Target, a chaperonin-like RbcX protein from flowering plants: MLLECLIFFFENPLACFDLQEIMNYFTYKATNTVLYQLYEMNPPAYTWLYNYLVDNDTKEGIHFLRALTKERQDLAERVMVTRLHLYGRWIKKCDHTKMYEMISNENLELMRERLIETVVWPSDDMNTTGKQD

Starting design, an 89-residue minibinder: PSPEEILAAARRMPRPTYKEVGRLAFAAGREARSWSSDELEQALEAFRILFGRAIEAEDDPDVDPDDAENAEFVAFVSIGMLERLLAQR

Predicted structure:
Amino acid sequence: MLLECLIFFFENPLACFDLQEIMNYFTYKATNTVLYQLYEMNPPAYTWLYNYLVDNDTKEGIHFLRALTKERQDLAERVMVTRLHLYGRWIKKCDHTKMYEMISNENLELMRERLIETVVWPSDDMNTTGKQD
Amino acid sequence: PSPEEILAAARRMPRPTYKEVGRLAFAAGREARSWSSDELEQALEAFRILFGRAIEAEDDPDVDPDDAENAEFVAFVSIGMLERLLAQR
Repeated sequence: MLLECLIFFFENPLACFDLQEIMNYFTYKATNTVLYQLYEMNPPAYTWLYNYLVDNDTKEGIHFLRALTKERQDLAERVMVTRLHLYGRWIKKCDHTKMYEMISNENLELMRERLIETVVWPSDDMNTTGKQD
Repeated sequence: PSPEEILAAARRMPRPTYKEVGRLAFAAGREARSWSSDELEQALEAFRILFGRAIEAEDDPDVDPDDAENAEFVAFVSIGMLERLLAQR
């Protein structure tokens, strides 16, 4: 499951889903988590946040959080703490060995491409240098 | 595939899997910079359908909740990417 997430991320030719979109995802999930917690534990705060979200989109990223902080600092702080927690759990589930291999392989390709462009082909010694990066 | 084909595929997918949503998102990521506003709207509709169905699948006892959450993630970031491209038009 998490390995498949990393494979998808690596195979996308745009390579960079914008880190901002990933951050917005965790803000979205954290806001829903807080909202869900409030439903049982603090119904007036639930109603307030639910109505606030009708007009205020978590996809606005930092602008969403800045606005929420001005209105309800207590809820904004819960969202900020929660999104770090969710991100931390997500990172722990990621296959870091696979990610390391993917990064290493890309580095080797870039170095190999550079070598081909700039030098005469003298021997195999250059391949050993690429592996240390 | 075209945005029309992506939308048709999304409509036929009542239980989006991570793998299938990922395949559609990958295809969209390759072509989206060349799409017109109308084409971007079609692709957005497709991923919004998949996003809503992935959320519903998280509550389905016959569906792996991690797979459904992964499908939700891919749909969410795909929508964000497409919305940014549409805003630049």

The site is largely helical. At the start, binder helix 2 lies against the target's N-terminal stretch, including Cys5, Phe8 and Pro13. Binder helices 3 and 4 cover a surface where the target's aromatic Phe17, Tyr25 and Tyr28 are bordered by acidic Asp18 and Glu21 and basic Lys29 and Lys59. All structures here are computed, and every effect on binding reflects a prediction model's assessment of the interface, not a measurement. Each step mutates the binder and is compared with the reference, the best design up to that point.

The first step, Val74Tyr in helix 4, strengthens predicted binding. The valine rests on target Phe8, whereas the tyrosine meets target Phe17 in a shifted pose. Binder Ala25 and Phe26 also reach Phe17, and Phe26 picks up target Cys16, while binder Tyr18 leaves target Cys5. An aromatic cluster forming around Phe17 plausibly outweighs the losses, and this variant becomes the reference.

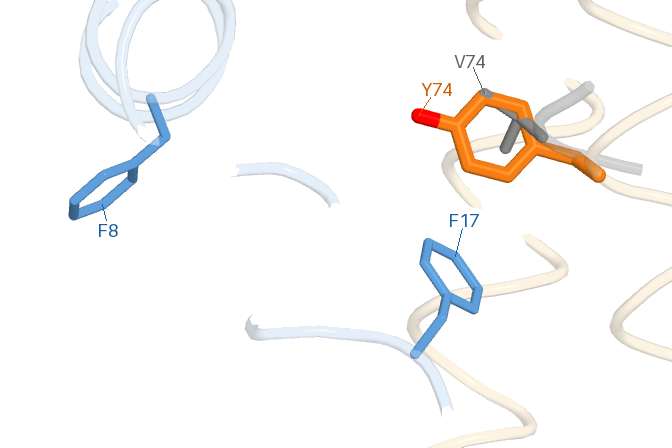
Val74Tyr with target Phe8 and Phe17, showing the old side chain in gray, the new one in orange and target residues in blue. Here and below, any dashes link polar atoms that lie close in one sampled model; the description keeps to bonds found in a majority of the models.

With Phe73Val, the design is less likely to bind, by the model. The phenylalanine in helix 4 spans target Ile22, Tyr25 and Trp90; valine no longer reaches Ile22, and binder Glu72 loses its hydrogen bond to target Tyr28. New salt bridges to target Lys93 and Asp18 do not compensate, suggesting that this hydrophobic patch needs the larger side chain. Phe73 stays.

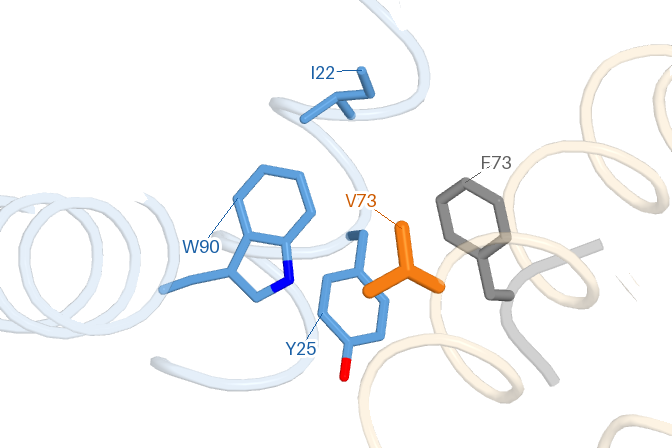
Phe73Val with target Ile22, Tyr25 and Trp90.

Glu69Asp leaves predicted binding about the same. The glutamate in helix 4 only grazes target Tyr25 and Lys29, and the shorter aspartate forms a salt bridge with Lys29. Binder Glu58 and Glu72 already pair with that lysine, so another partner may add little. The reference is unchanged.

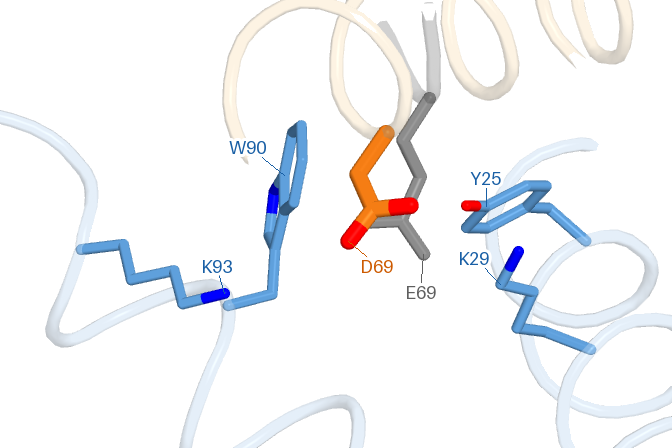
Glu69Asp with target Tyr25, Lys29, Trp90 and Lys93.

Ile55Tyr, in helix 3, makes no appreciable difference to predicted binding. Slight contact with target Tyr28 gives way to a hydrogen bond with target Tyr36, and binder Glu72 gains one to target Tyr25. The ring is accommodated, but the new bonds bring no evident benefit and the mutation is not retained.

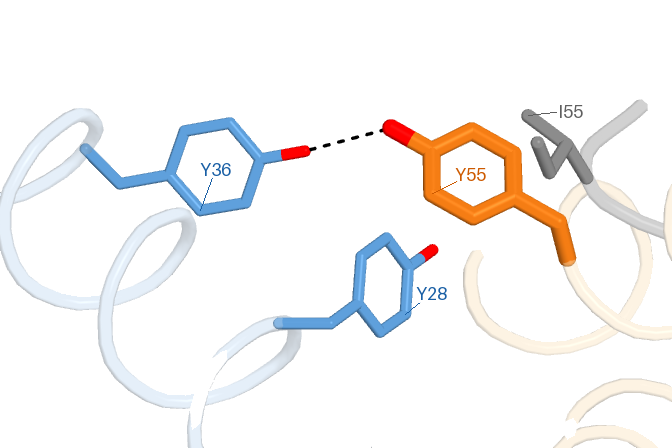
Ile55Tyr with target Tyr28 and Tyr36.

For Glu72Trp + Phe76Lys + Gly80Glu, predicted binding is far weaker. In the reference, binder Glu72 hydrogen-bonds to target Tyr28 and pairs with Lys29, binder Phe76 lies against target Asn24, Tyr25, Tyr28 and Lys59, and binder Gly80 skims target Glu21. The model cannot place the discarded variant with confidence. Losing the polar bonds, losing the ring and bringing like charges together could each contribute.

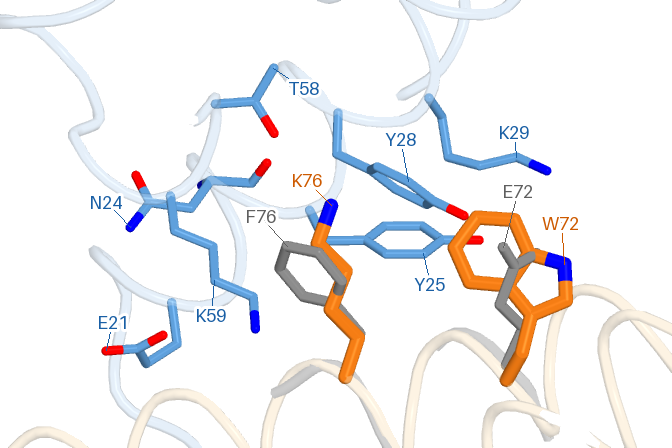
Phe76Lys and Glu72Trp, laid onto the earlier design's pose, with target residues including Glu21, Tyr25, Tyr28, Lys29 and Lys59.

Glu72Tyr alone also makes the design far less likely to bind, by the model, and is rejected. No reliable pose emerges. Tyrosine cannot reproduce the glutamate's salt bridge to target Lys29 and may crowd target Tyr25 and Tyr28. The tryptophan of the previous step could suffer in the same way.

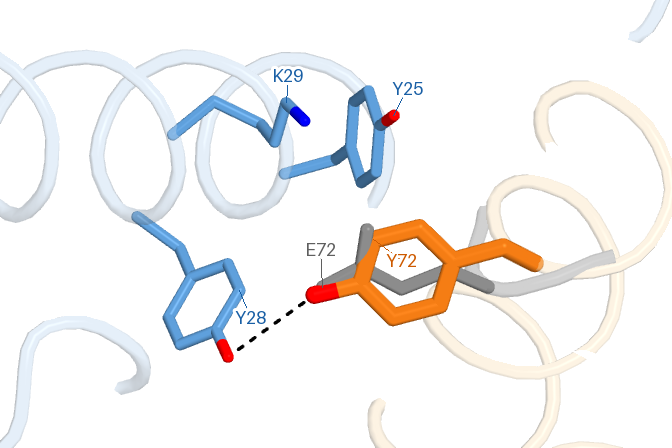
Glu72Tyr with target Tyr25, Tyr28 and Lys29.

Phe51Tyr + Phe76Ser + Met81Tyr sharply weakens predicted binding, and the reference stands. Binder Phe51 and Phe76 both sit against target Tyr28, while binder Met81 has only marginal contact with target Glu21. The variant again lacks a dependable pose. Removing the broadly packed Phe76 ring is a likely cause, although neither step that replaces it does so in isolation.

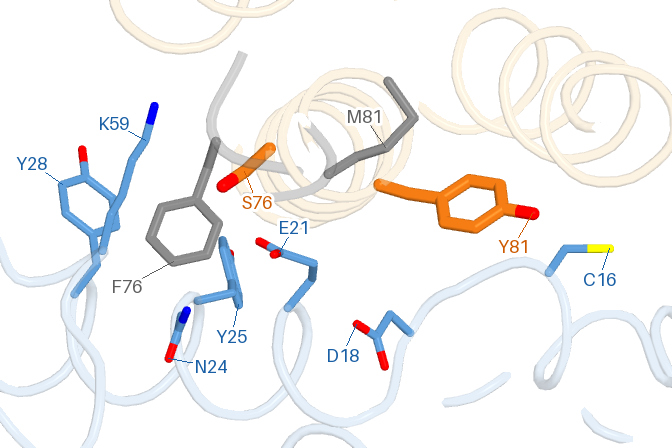
Phe76Ser and Met81Tyr with target residues including Glu21, Asn24, Tyr25, Tyr28 and Lys59.

Predicted binding is weaker with Val77Ala. The valine in helix 4 fits against target Phe17, Glu21 and Ile22, of which alanine keeps only Phe17. Binder Ala25 and Phe26 also lose hold of Phe17, so the valine appears to support the surrounding hydrophobic cluster. A gained salt bridge from binder Arg84 to target Asp18 is not enough, and Val77 remains.

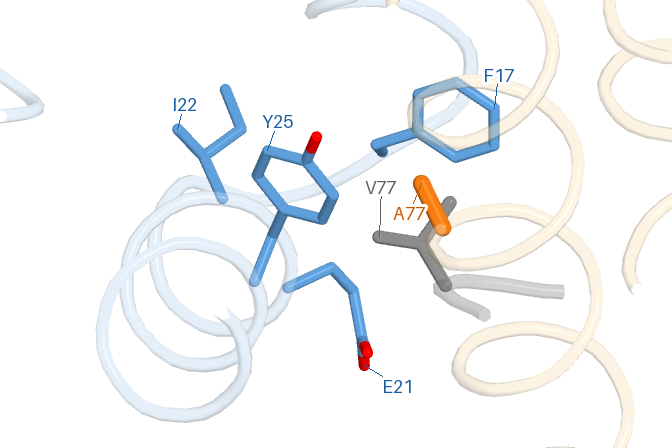
Val77Ala with target Phe17, Glu21, Ile22 and Tyr25.

Gly29Tyr makes the design more likely to bind, by the model. The glycine in helix 2 has no consistent partner, but the tyrosine lies against target Phe9 and Cys16. Binder Tyr18, Arg23 and Ala25 now meet target Phe10, Leu6 and Phe9, respectively, while binder Ala25 and Phe26 release target Phe17. Burial of this hydrophobic N-terminal surface probably explains the gain, perhaps helped by replacing a flexible glycine within a helix. The mutation joins the reference.

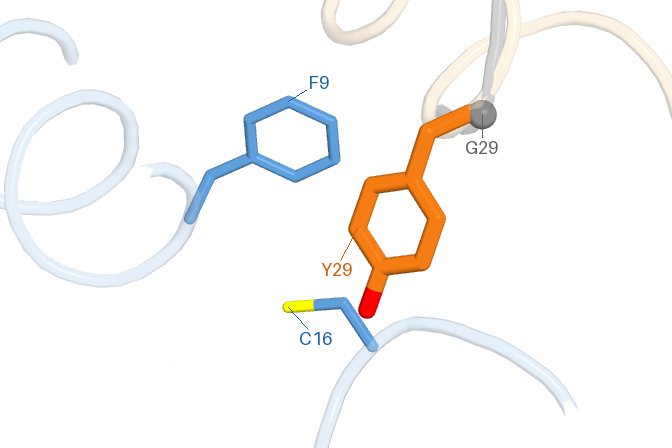
Gly29Tyr with target Phe9 and Cys16, the old binder laid onto the new pose.

Gln42Leu + Ile55Ser + Glu58Gln, all in helix 3, gives stronger predicted binding. Binder Ser55 hydrogen-bonds to target Tyr28, which the isoleucine hardly reaches, and binder Gln58 replaces a salt bridge to target Lys29 with a hydrogen bond. Binder Glu69 and Glu72 gain hydrogen bonds to target Tyr25, the former involving the backbone, whereas position 42 has no regular target contact in either form. A better polar network is a reasonable explanation, but the mutations cannot be credited separately. All are carried forward.

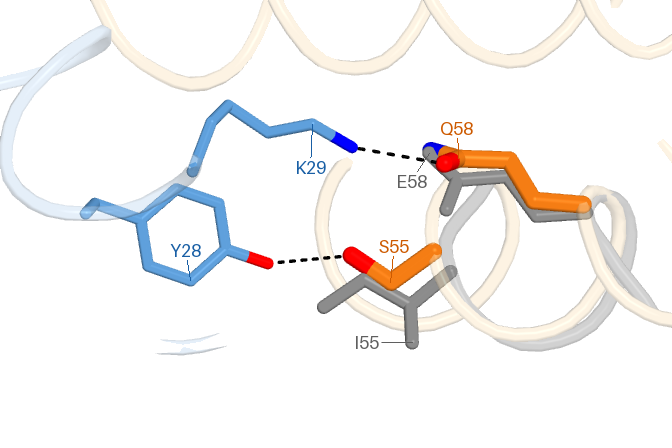
Glu58Gln and Ile55Ser with target Tyr28 and Lys29.

With Tyr18Gly + Gly52Ser + Ile79Thr, predicted binding is essentially unchanged, as is the reference. Removing the binder's Tyr18 ring leaves only faint contact with target Phe10, suggesting that this packing is dispensable. Binder position 52 does not engage the target, and position 79 brushes target Lys59 both before and after.

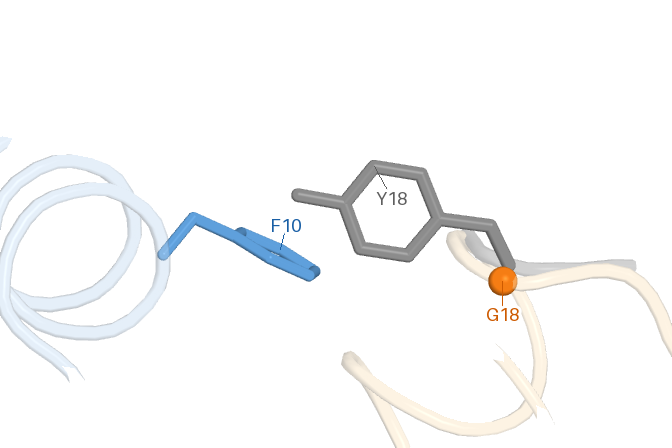
Tyr18Gly with target Phe10.

Ala43Gly + Gly52Ser + Ile79Thr likewise has little effect on predicted binding and is not adopted. Neither binder position 43 nor 52 makes lasting contact with the target, and Thr79 again just skirts target Lys59. These peripheral positions seem tolerant of such changes.

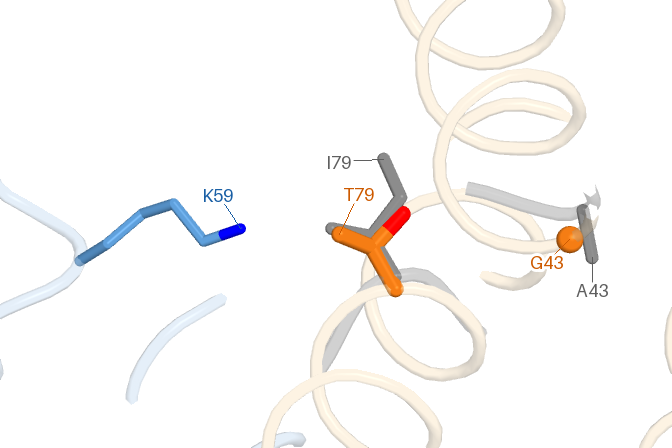
Ile79Thr and Ala43Gly with target Lys59.

After Asp59Gln, the design is about as likely to bind as the reference, by the model. The aspartate in helix 3 has no stable partner, and the longer, neutral glutamine only brushes target Tyr36, apparently too lightly to matter. Asp59 is kept.

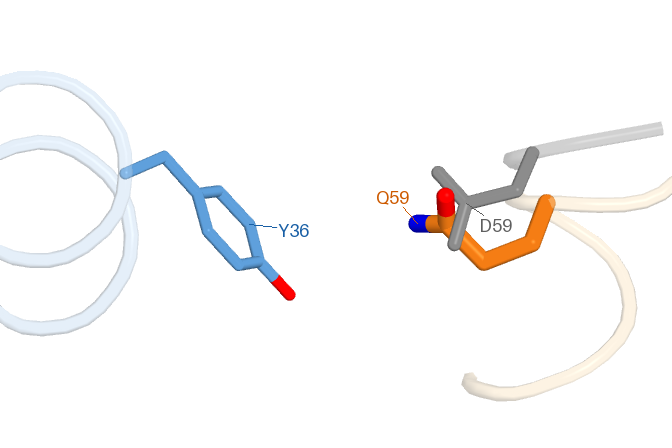
Asp59Gln with target Tyr36.

Lys19Glu leaves predicted binding much as it was. Both side chains sit at the fringe of target Phe10 without forming a salt bridge, which may be why reversing this charge on helix 2 matters so little. The reference keeps its lysine.

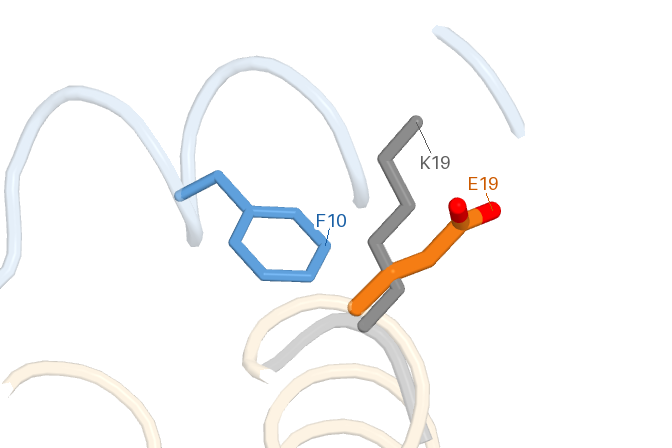
Lys19Glu with target Phe10.

Predicted binding is much weaker with Ala25Glu. The alanine in helix 2 nestles against target Phe9, whereas the glutamate only grazes target Phe8 in a displaced pose. Binder Tyr18 loses target Phe10, and binder Phe26 loses target Leu2 and Cys5. A larger, charged side chain seems incompatible with this close hydrophobic packing, and the mutation is dropped.

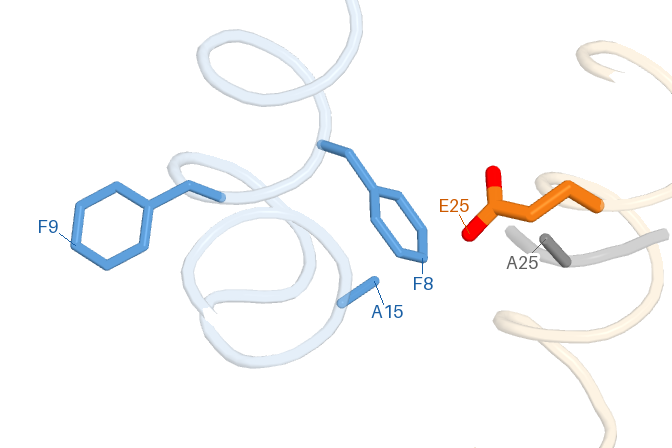
Ala25Glu with target Phe8, Phe9 and Ala15.

Gln58Glu + Tyr74Ile + Glu83Tyr leaves the design much less likely to bind, by the model. Binder Tyr74 by now contacts target Phe9, Phe10 and Phe17 and hydrogen-bonds to the Phe10 backbone; isoleucine scarcely reaches even Phe17. Binder Tyr83 forfeits the salt bridge to target Lys59, while Glu58 restores one to target Lys29 and binder Glu69 loses its bond to target Tyr25. The first step points to the loss of Tyr74 as a major factor, though it is not isolated here. None of these is kept.

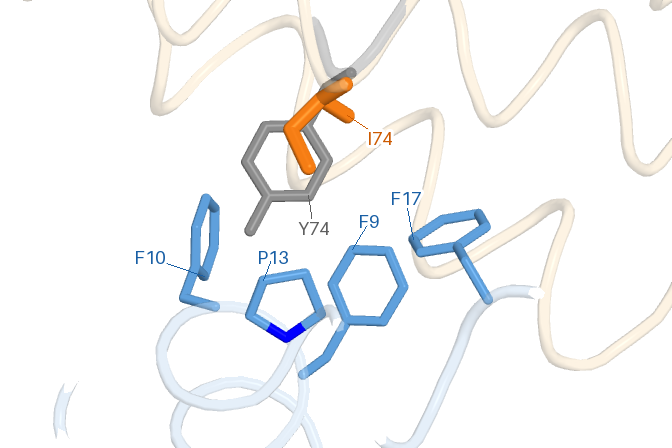
Tyr74Ile with target Phe9, Phe10, Pro13 and Phe17.

Tyr18Trp + Ala25Gly + Glu83Asn greatly weakens predicted binding and is set aside. Binder Trp18 preserves the contact with target Phe10, but Gly25 largely loses target Phe9 and may loosen helix 2. Binder Asn83 gives up the salt bridge to target Lys59, and neighboring Arg84 loses its own to target Glu21. Both the hydrophobic and the charged losses may matter, in unknown proportion.

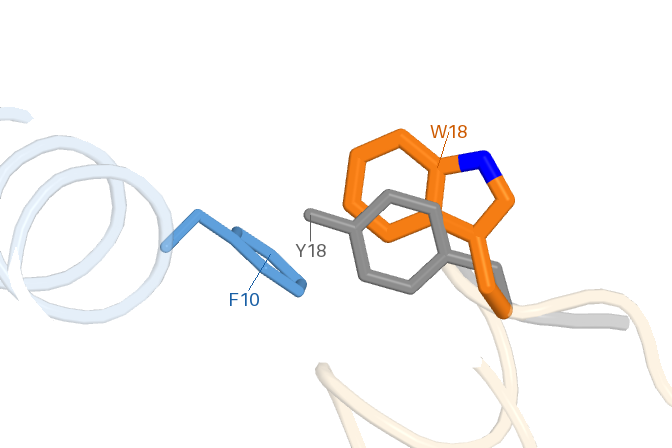
Tyr18Trp with target Phe10.

The best design overall carries Gly29Tyr + Gln42Leu + Ile55Ser + Glu58Gln + Val74Tyr. It has a confidently modelled interface and far stronger predicted binding than the start.

Final sequence: PSPEEILAAARRMPRPTYKEVGRLAFAAYREARSWSSDELELALEAFRILFGRASEAQDDPDVDPDDAENAEFYAFVSIGMLERLLAQR

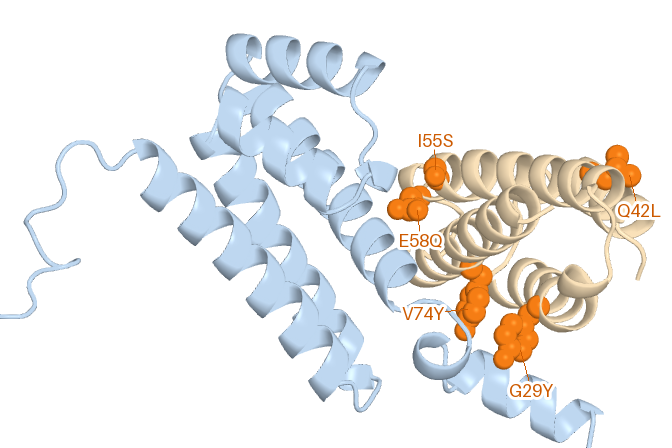
The final complex, with the target in pale blue, the binder in pale orange and side chains that differ from the start as orange spheres.

Against this target, the predictions favor aromatic coverage of the hydrophobic surface: binder Tyr29 on target Phe9 and Cys16, Tyr74 on target Phe9, Phe10 and Phe17, and Phe73 on target Ile22, Tyr25 and Trp90. Between these rings, they favor a small nonpolar alanine at binder position 25 and valine over alanine at 77. Binder Phe26 and Phe76 also pack extensively, although Phe26 is never varied and Phe76 only in combination.

Around target Tyr25, Tyr28 and Lys29, the model prefers polar partners, most clearly binder Glu72, with Ser55 and Gln58 supported only as part of a group. Binder Glu83 and Arg84 complement target Lys59, Asp18 and Glu21, but their individual worth is untested. The changes to avoid, on these predictions, are an aromatic at binder position 72, an acidic side chain at 25 and smaller side chains at 73, 74 or 77. Extra salt bridges do not make up for lost packing in these models, and the peripheral mutations tried at 19, 43, 52, 59 and 79 offer little.